User: The target is ribosome-binding factor A from Bacillota: MKKVRTDRISEEIKRELAQIVPGRIKDPRVTGLVSITAVEVTNDLSYAKVYVTRYGNQTQEEKDSLLKGLEKASGFIRGELGKNIKIRHVPQLLFTLDTSLEYGAKIDSLINKVKEPKDESNNGHSEDN

The starting binder is a nanobody, numbered sequentially along its chain: QVQLQESGGGLVQPGGSLRLSCAASGSDKDIFSMGWYRQVPGKERELVATIFISGRTVFADSARGRFTISRGNAKNTVYLQMNNLKPEDTAVYYCWSEGIFSNGEKTWGQGTQVTVSS

The predicted pose of the binder on its target:
């Protein structure tokens, strides 16, 4: 027997989290332009790994603080998901920084390339900001 | 334990294409995400693309629009189609997998050389 299709559920969760996380969490550690970059669920729907990032440069302490705020808010977030998504069981949420998507942030790279603030930040057309 | 078997690297001219393959074995929780990193000698590995067990994909900016990643459900095989290759794409490409509870630890393939020469 095939497991429930997780790609549709992941998509729905990602859409709802994009509204809930940046706008409806009151924890002071969850601030700034927080984005949900990916949501992936296990085939049995027990867990959802939620990859997040926040605009701008941040210290490790600020990154850790964000994750702790999201973790503390997980019950509220799951409650909000349950209201808007037709699923029998809302997965437990595993929040993580998007380290595999931060272009080397997981490796603690100090220098990835010369940053040209005007060209890179202003024109962001072919580069992600 | 996850086992990864890569193929498809080689020499190609600029503007050309290559398709990398990575066959994985393991449970869904062991191969929750898979993807490709690449490494130029003397530099750190950098992400190229990620694909999740759901089939959802994410790309580094350098790969977006030129590369495609896909997953064959039957054997947990991951493919990286690389189009419009440039000399800066020259690197060793590593397939990797990551379990859902992993704290960033990956299982790595042996690597396959991609060379884009003029």
């Amino acid at each position: 027997m095939k497991k429930v299709r997780t790609d549709r559920i992941s998509e729905e969760i990602k859409r709802e989290l994009a509204q809930i996380v940046p706008g409806r969490i009151k924890d002071p550690r969850v601030t700034g332009l927080v984005s949900i970059t990916a949501v992936e669920v296990t085939n049995d729907l027990s867990y959802a790994k939620v990859y997040v990032t926040r605009y701008g440069n941040q210290t490790q302490e600020e990154k850790d603080s964000l994750l702790k705020g999201l973790e503390k808010a997980s019950g509220f977030i799951r409650g909000e998901l349950g209201k808007n998504i037709k699923i029998r069981h809302v997965p437990q949420l595993l929040f993580t920084l998007d380290t595999s998507l931060e272009y080397g942030a997981k490796i603690d790279s100090l220098i990835n390339k010369v940053k040209e603030p005007k060209d890179e930040s202003n024109n962001g057309h072919s580069e992600d900001n | 334990q996850v086992q990864l078997q890569e193929s498809g690297g080689g020499l190609v001219q600029p503007g050309g294409s290559l398709r990398l393959s990575c066959a994985a074995s393991g449970s869904d929780k062991d191969i929750f995400s898979m993807g490709w990193y690449r490494q130029v000698p003397g530099k750190e590995r950098e992400l190229v693309a990620t694909i999740f067990i759901s089939g959802r994909t994410v790309f580094a900016d350098s790969a977006r629009g030129r590369f495609t990643i896909s997953r064959g459900n039957a054997k947990n095989t991951v493919y990286l189609q690389m189009n419009n290759l440039k000399p800066e794409d020259t690197a060793v490409y590593y397939c990797w997998s990551e379990g859902i509870f992993s704290n960033g630890e990956k299982t790595w393939g042996q690597g396959t050389q991609v060379t884009v020469s003029s």

Where do they meet?

Expert: On the target's strands around Glu40, Tyr47, Lys49, Tyr51 and Leu94, with adjoining loops and helices. Every structure and binding outcome here comes from computation, not experiment.

User: Explain briefly how Gly104Leu, in the binder's CDR3, changes binding.

Expert: It erodes predicted binding. The glycine has no steady target contact, and the mutant has no reliable pose, so contacts don't explain the loss.

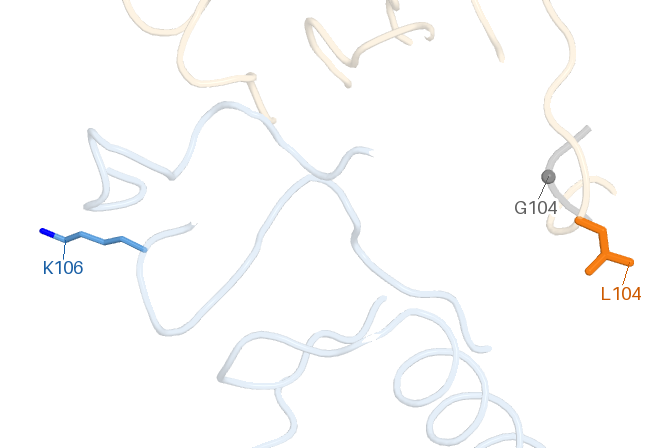
Gly104Leu near target Lys106, with the old side chain gray, the new one orange and target residues blue. Only one of the repeated predictions is pictured each time, with dashes for its possible hydrogen bonds; some don't hold up in repeat predictions, and the text doesn't count them.

User: Does Arg56Asn, in CDR2, outperform the working design?

Expert: No, it is predicted to underperform. Arginine lies against target Ser10, Glu11 and Glu40, forming a salt bridge with Glu40. Short, neutral asparagine cannot supply that charge pairing, which may be why no dependable pose emerges.

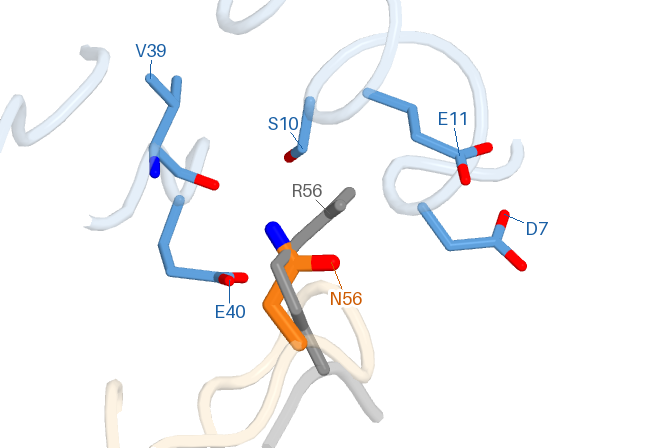
Arg56Asn laid onto the earlier pose, near target Asp7, Glu11 and Glu40.

User: Is binding enhanced by Gly104Gln?

Expert: No, it is essentially unaltered in the prediction. Glutamine only grazes target Gln60, Thr96, Leu97 and Thr99. As the pose shifts, binder Lys29 gains a contact with target Thr42 and binder Ile100 loses one. The starting sequence remains the working design.

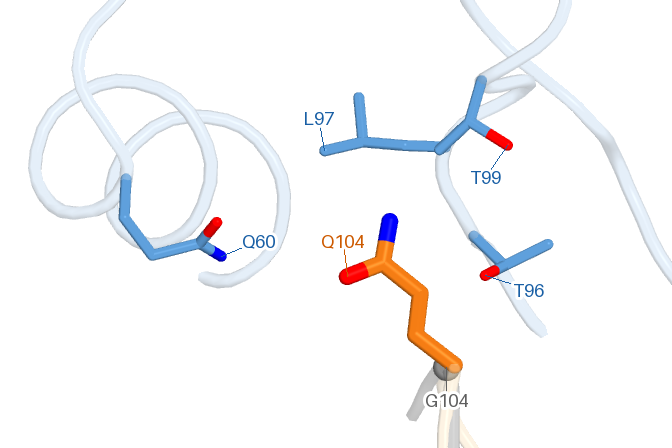
Gly104Gln, with the old binder laid onto the new pose, near target Gln60, Thr96, Leu97 and Thr99.

User: What does Ile100Leu, in CDR3, do to binding?

Expert: It boosts predicted binding and is carried forward. Leucine keeps isoleucine's packing against target Thr42 and Leu94 and its backbone hydrogen bond to Lys49, and also reaches Tyr47. Branching farther from the backbone probably suits this hydrophobic patch. The pose shifts too, bringing binder Glu98 against target Tyr51.

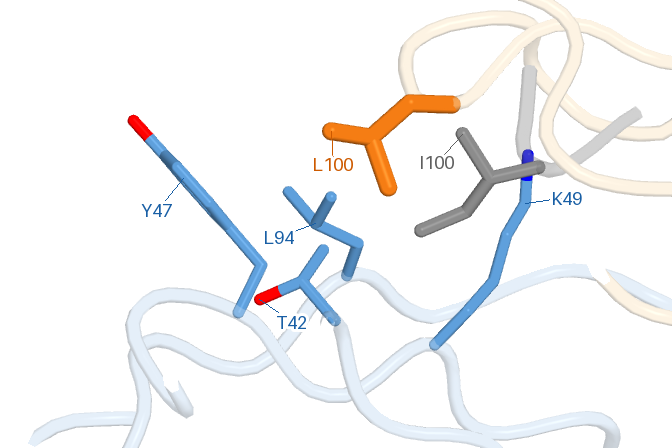
Ile100Leu beside target Thr42, Tyr47, Lys49 and Leu94.

User: Does combining Phe52Pro, Ile53Gln and Asn103Arg beat the working design?

Expert: Yes, it is predicted to do better, and all three are kept. In CDR2, proline retains phenylalanine's contact with target Glu40 but loses Tyr51, while glutamine turns a faint contact into a hydrogen bond with target Asn43's backbone. In CDR3, asparagine only brushes the target, whereas arginine rests on Leu67, forms a salt bridge with Glu71 and pairs backbone to backbone with Leu97. The pose also moves, and no single replacement can be credited.

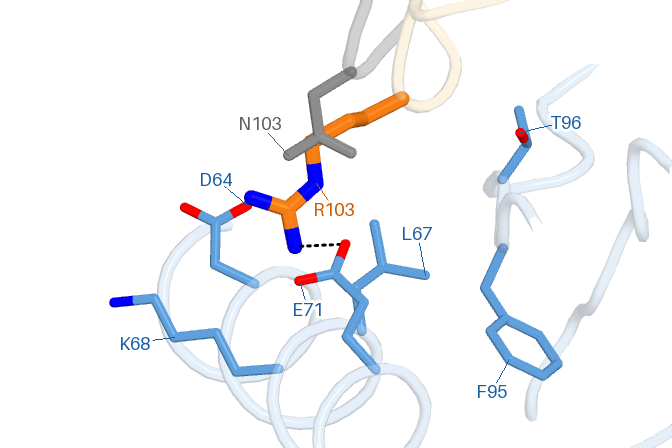
Asn103Arg near target Leu67, Glu71, Phe95 and Thr96.

User: Do Arg56Phe, Gly104Val and Glu105Asp together enhance binding?

Expert: No, predicted binding is greatly diminished, with no reliable pose. Binder Arg56 now forms salt bridges with target Asp7, Glu11 and Glu40, which phenylalanine cannot do. Binder Gly104 has a backbone hydrogen bond to target Thr99, while Glu105 only skims target Tyr103. Losing the charge is a plausible cause, but the effects cannot be separated.

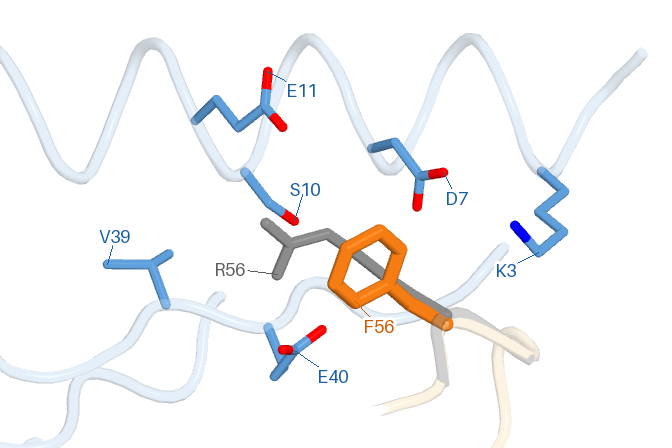
Arg56Phe laid onto the earlier pose, near target Asp7, Glu11 and Glu40.

User: How does Gly104Asn change binding?

Expert: It sharply erodes predicted binding. The backbone hydrogen bond moves from target Thr99 to Thr96 as the pose shifts. Despite some new contacts, binder Tyr37, Gln53 and Arg56 lose their bonds to target Ser100, Asn43 and Glu11, respectively. Glycine's flexibility may matter in this pose, although the starting design tolerates glutamine.

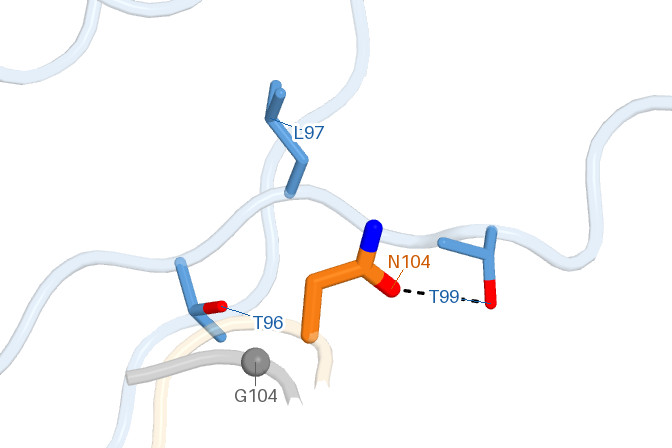
Gly104Asn, with the old binder laid onto the new pose, near target Thr96, Leu97 and Thr99.

User: Is it correct that Phe101Gly, in CDR3, outperforms the working design?

Expert: No, it is predicted to fall far short. The phenylalanine ring sits against target Tyr47 and Leu94. Glycine removes that hydrophobic surface and may loosen the loop, which could explain why the model finds no convincing pose.

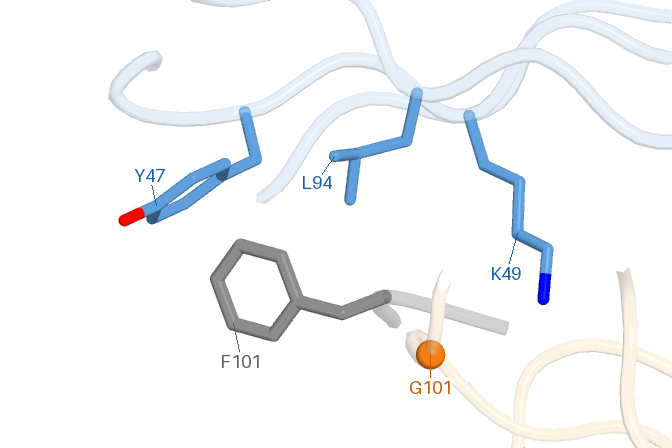
Phe101Gly beside target Tyr47, Lys49 and Leu94.

User: Does Arg56Asn enhance binding in the current working design?

Expert: No, computed binding is diminished. Arginine's salt bridges to target Asp7, Glu11 and Glu40 give way to faint contacts with Ser10, Val39 and Glu40. Binder Arg103 also loses its backbone pairing with target Leu97. This acidic cluster appears to want a long, positive side chain.

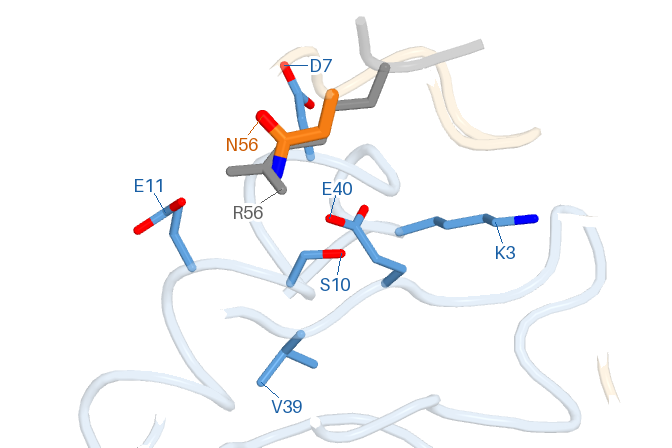
Arg56Asn near target Asp7, Ser10, Glu11, Val39 and Glu40.

User: Explain the effect of Phe32Ile, in CDR1.

Expert: It weakens predicted binding greatly. Phenylalanine spans target Glu40, Val41, Thr42 and Lys49, while isoleucine reaches only Glu40 and Thr42. The pose shifts, and binder Arg56 loses its salt bridge to target Glu40. A broad, flat ring probably covers this strand surface better and helps position CDR2.

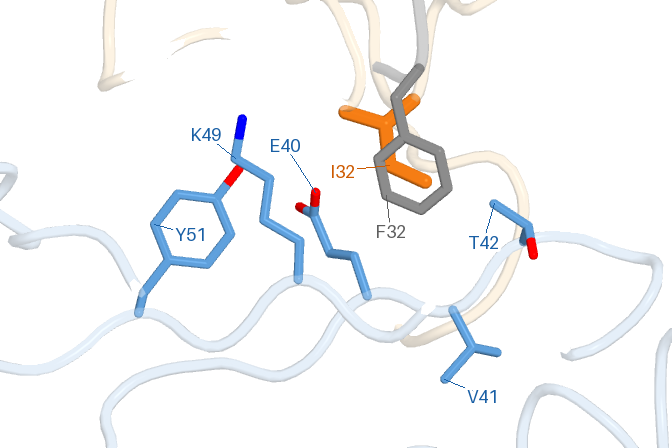
Phe32Ile beside target Glu40, Val41, Thr42 and Lys49.

User: Does Pro52Trp outperform the working design?

Expert: Yes, it is predicted to, and it is carried forward. Proline touches only target Glu40. Tryptophan keeps that contact and both packs against and hydrogen-bonds to target Tyr51, as its large ring and NH group allow. This seems to outweigh the hydrogen bonds that binder Tyr37 and Gln53 lose in the shifted pose.

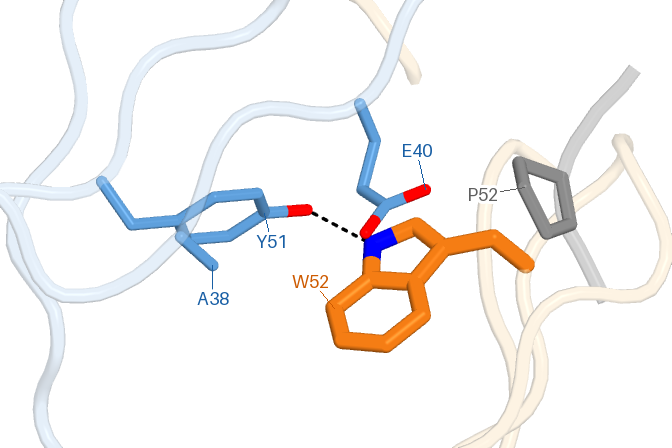
Pro52Trp beside target Ala38, Glu40 and Tyr51.

User: Is binding enhanced by Phe32His, Ser54Arg and Leu100Arg together?

Expert: No, it is greatly diminished in the prediction, and no trustworthy pose emerges. Histidine makes the ring over the target's strands smaller and more polar. Arg54 adds bulk where serine only grazes the target, and Arg100 puts charge where leucine meets target Tyr47 and Leu94, near positive Lys49. Any of these could contribute.

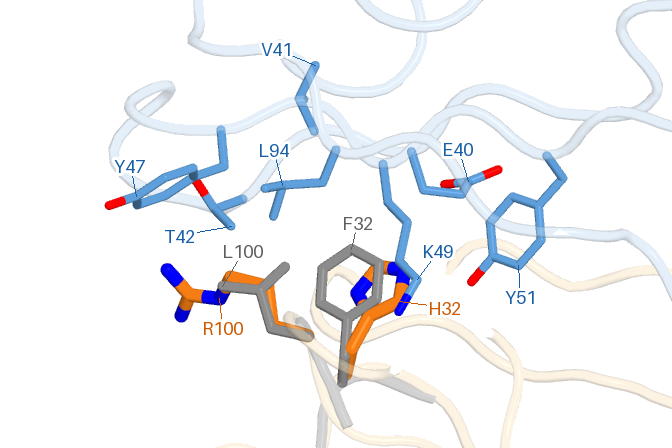
Leu100Arg and Phe32His laid onto the earlier pose, near target Glu40, Thr42, Tyr47, Lys49 and Leu94.

User: How do Gly55Gln, Gly104Gln and Lys106Asp together change binding?

Expert: They sharply erode predicted binding, leaving no reliable pose. In the working design, Gly55 brushes target Lys3, Gly104's backbone hydrogen-bonds to target Thr96, and Lys106 hydrogen-bonds to target Thr99. Replacing the glycines may restrict the loops, and aspartate shortens side chain 106 and reverses its charge. Their individual effects are unresolved.

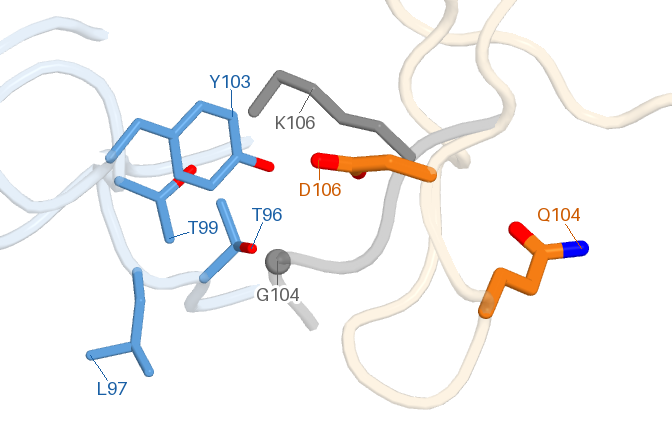
Gly104Gln and Lys106Asp laid onto the earlier pose, near target Thr96, Leu97, Thr99 and Tyr103.

User: Is it correct that Arg56Tyr beats the working design?

Expert: No, it is predicted to underperform badly. Arginine's salt bridges with target Asp7, Glu11 and Glu40 vanish, and tyrosine only skims Asp7. In the shifted pose, binder Arg103 loses its backbone pairing with target Leu97. Size and a hydroxyl apparently cannot substitute for positive charge.

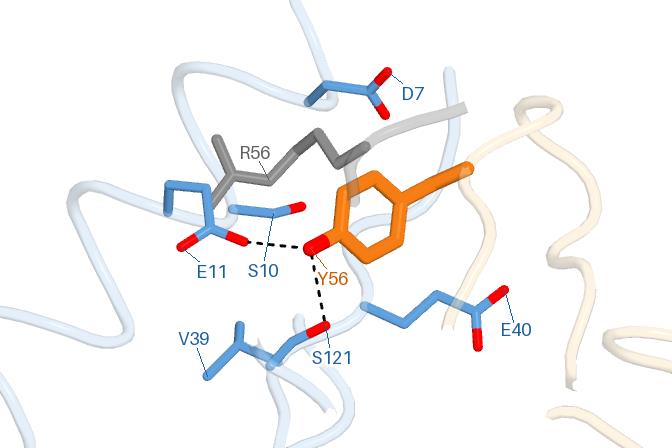
Arg56Tyr near target Asp7, Glu11 and Glu40.

User: Does Trp52Ser enhance binding?

Expert: No, predicted binding is greatly diminished. Serine touches and hydrogen-bonds to target Glu40 but gives up tryptophan's hold on Tyr51. The pose shifts, and binder Glu98 loses Tyr51 as well. A small polar side chain seems a poor exchange for the large ring.

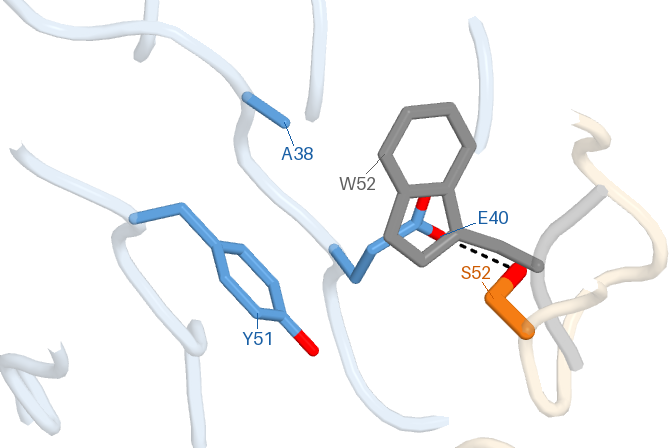
Trp52Ser beside target Ala38, Glu40 and Tyr51.

User: Which design comes out best overall?

Expert: The one carrying Phe52Trp, Ile53Gln, Ile100Leu and Asn103Arg relative to the start. It is predicted to bind far better, with moderate confidence in the modelled interface.

Its sequence is: QVQLQESGGGLVQPGGSLRLSCAASGSDKDIFSMGWYRQVPGKERELVATIWQSGRTVFADSARGRFTISRGNAKNTVYLQMNNLKPEDTAVYYCWSEGLFSRGEKTWGQGTQVTVSS

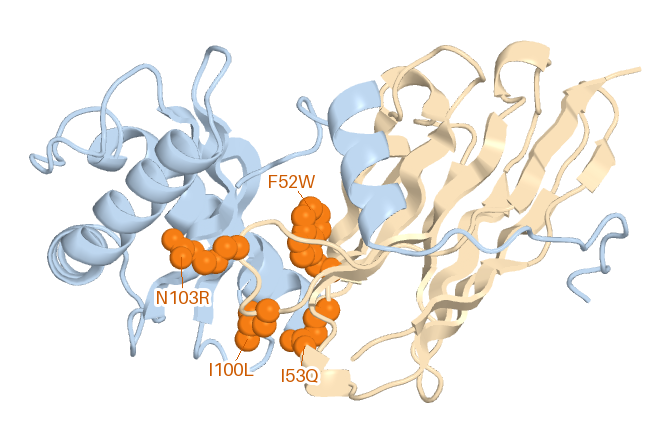
The final complex, with the target pale blue, the binder pale orange and side chains that differ from the start as orange spheres.

User: What does this target want from a binder?

Expert: The predictions favor ring and hydrophobic contacts across its strands: binder Phe32 over target Glu40, Val41, Thr42 and Lys49, Trp52 against Tyr51, and Leu100 and Phe101 on Tyr47 and Leu94. The CDR3 backbone adds hydrogen bonds to target Lys49, Thr96 and Leu97. They also favor binder Arg56 facing the target's acidic Asp7, Glu11 and Glu40. Binder Arg103 pairs with target Glu71, though its contribution is never isolated.

They argue against removing the charge at binder position 56, shrinking the rings at 32, 52 or 101, and replacing binder Gly104, where no tested replacement helps.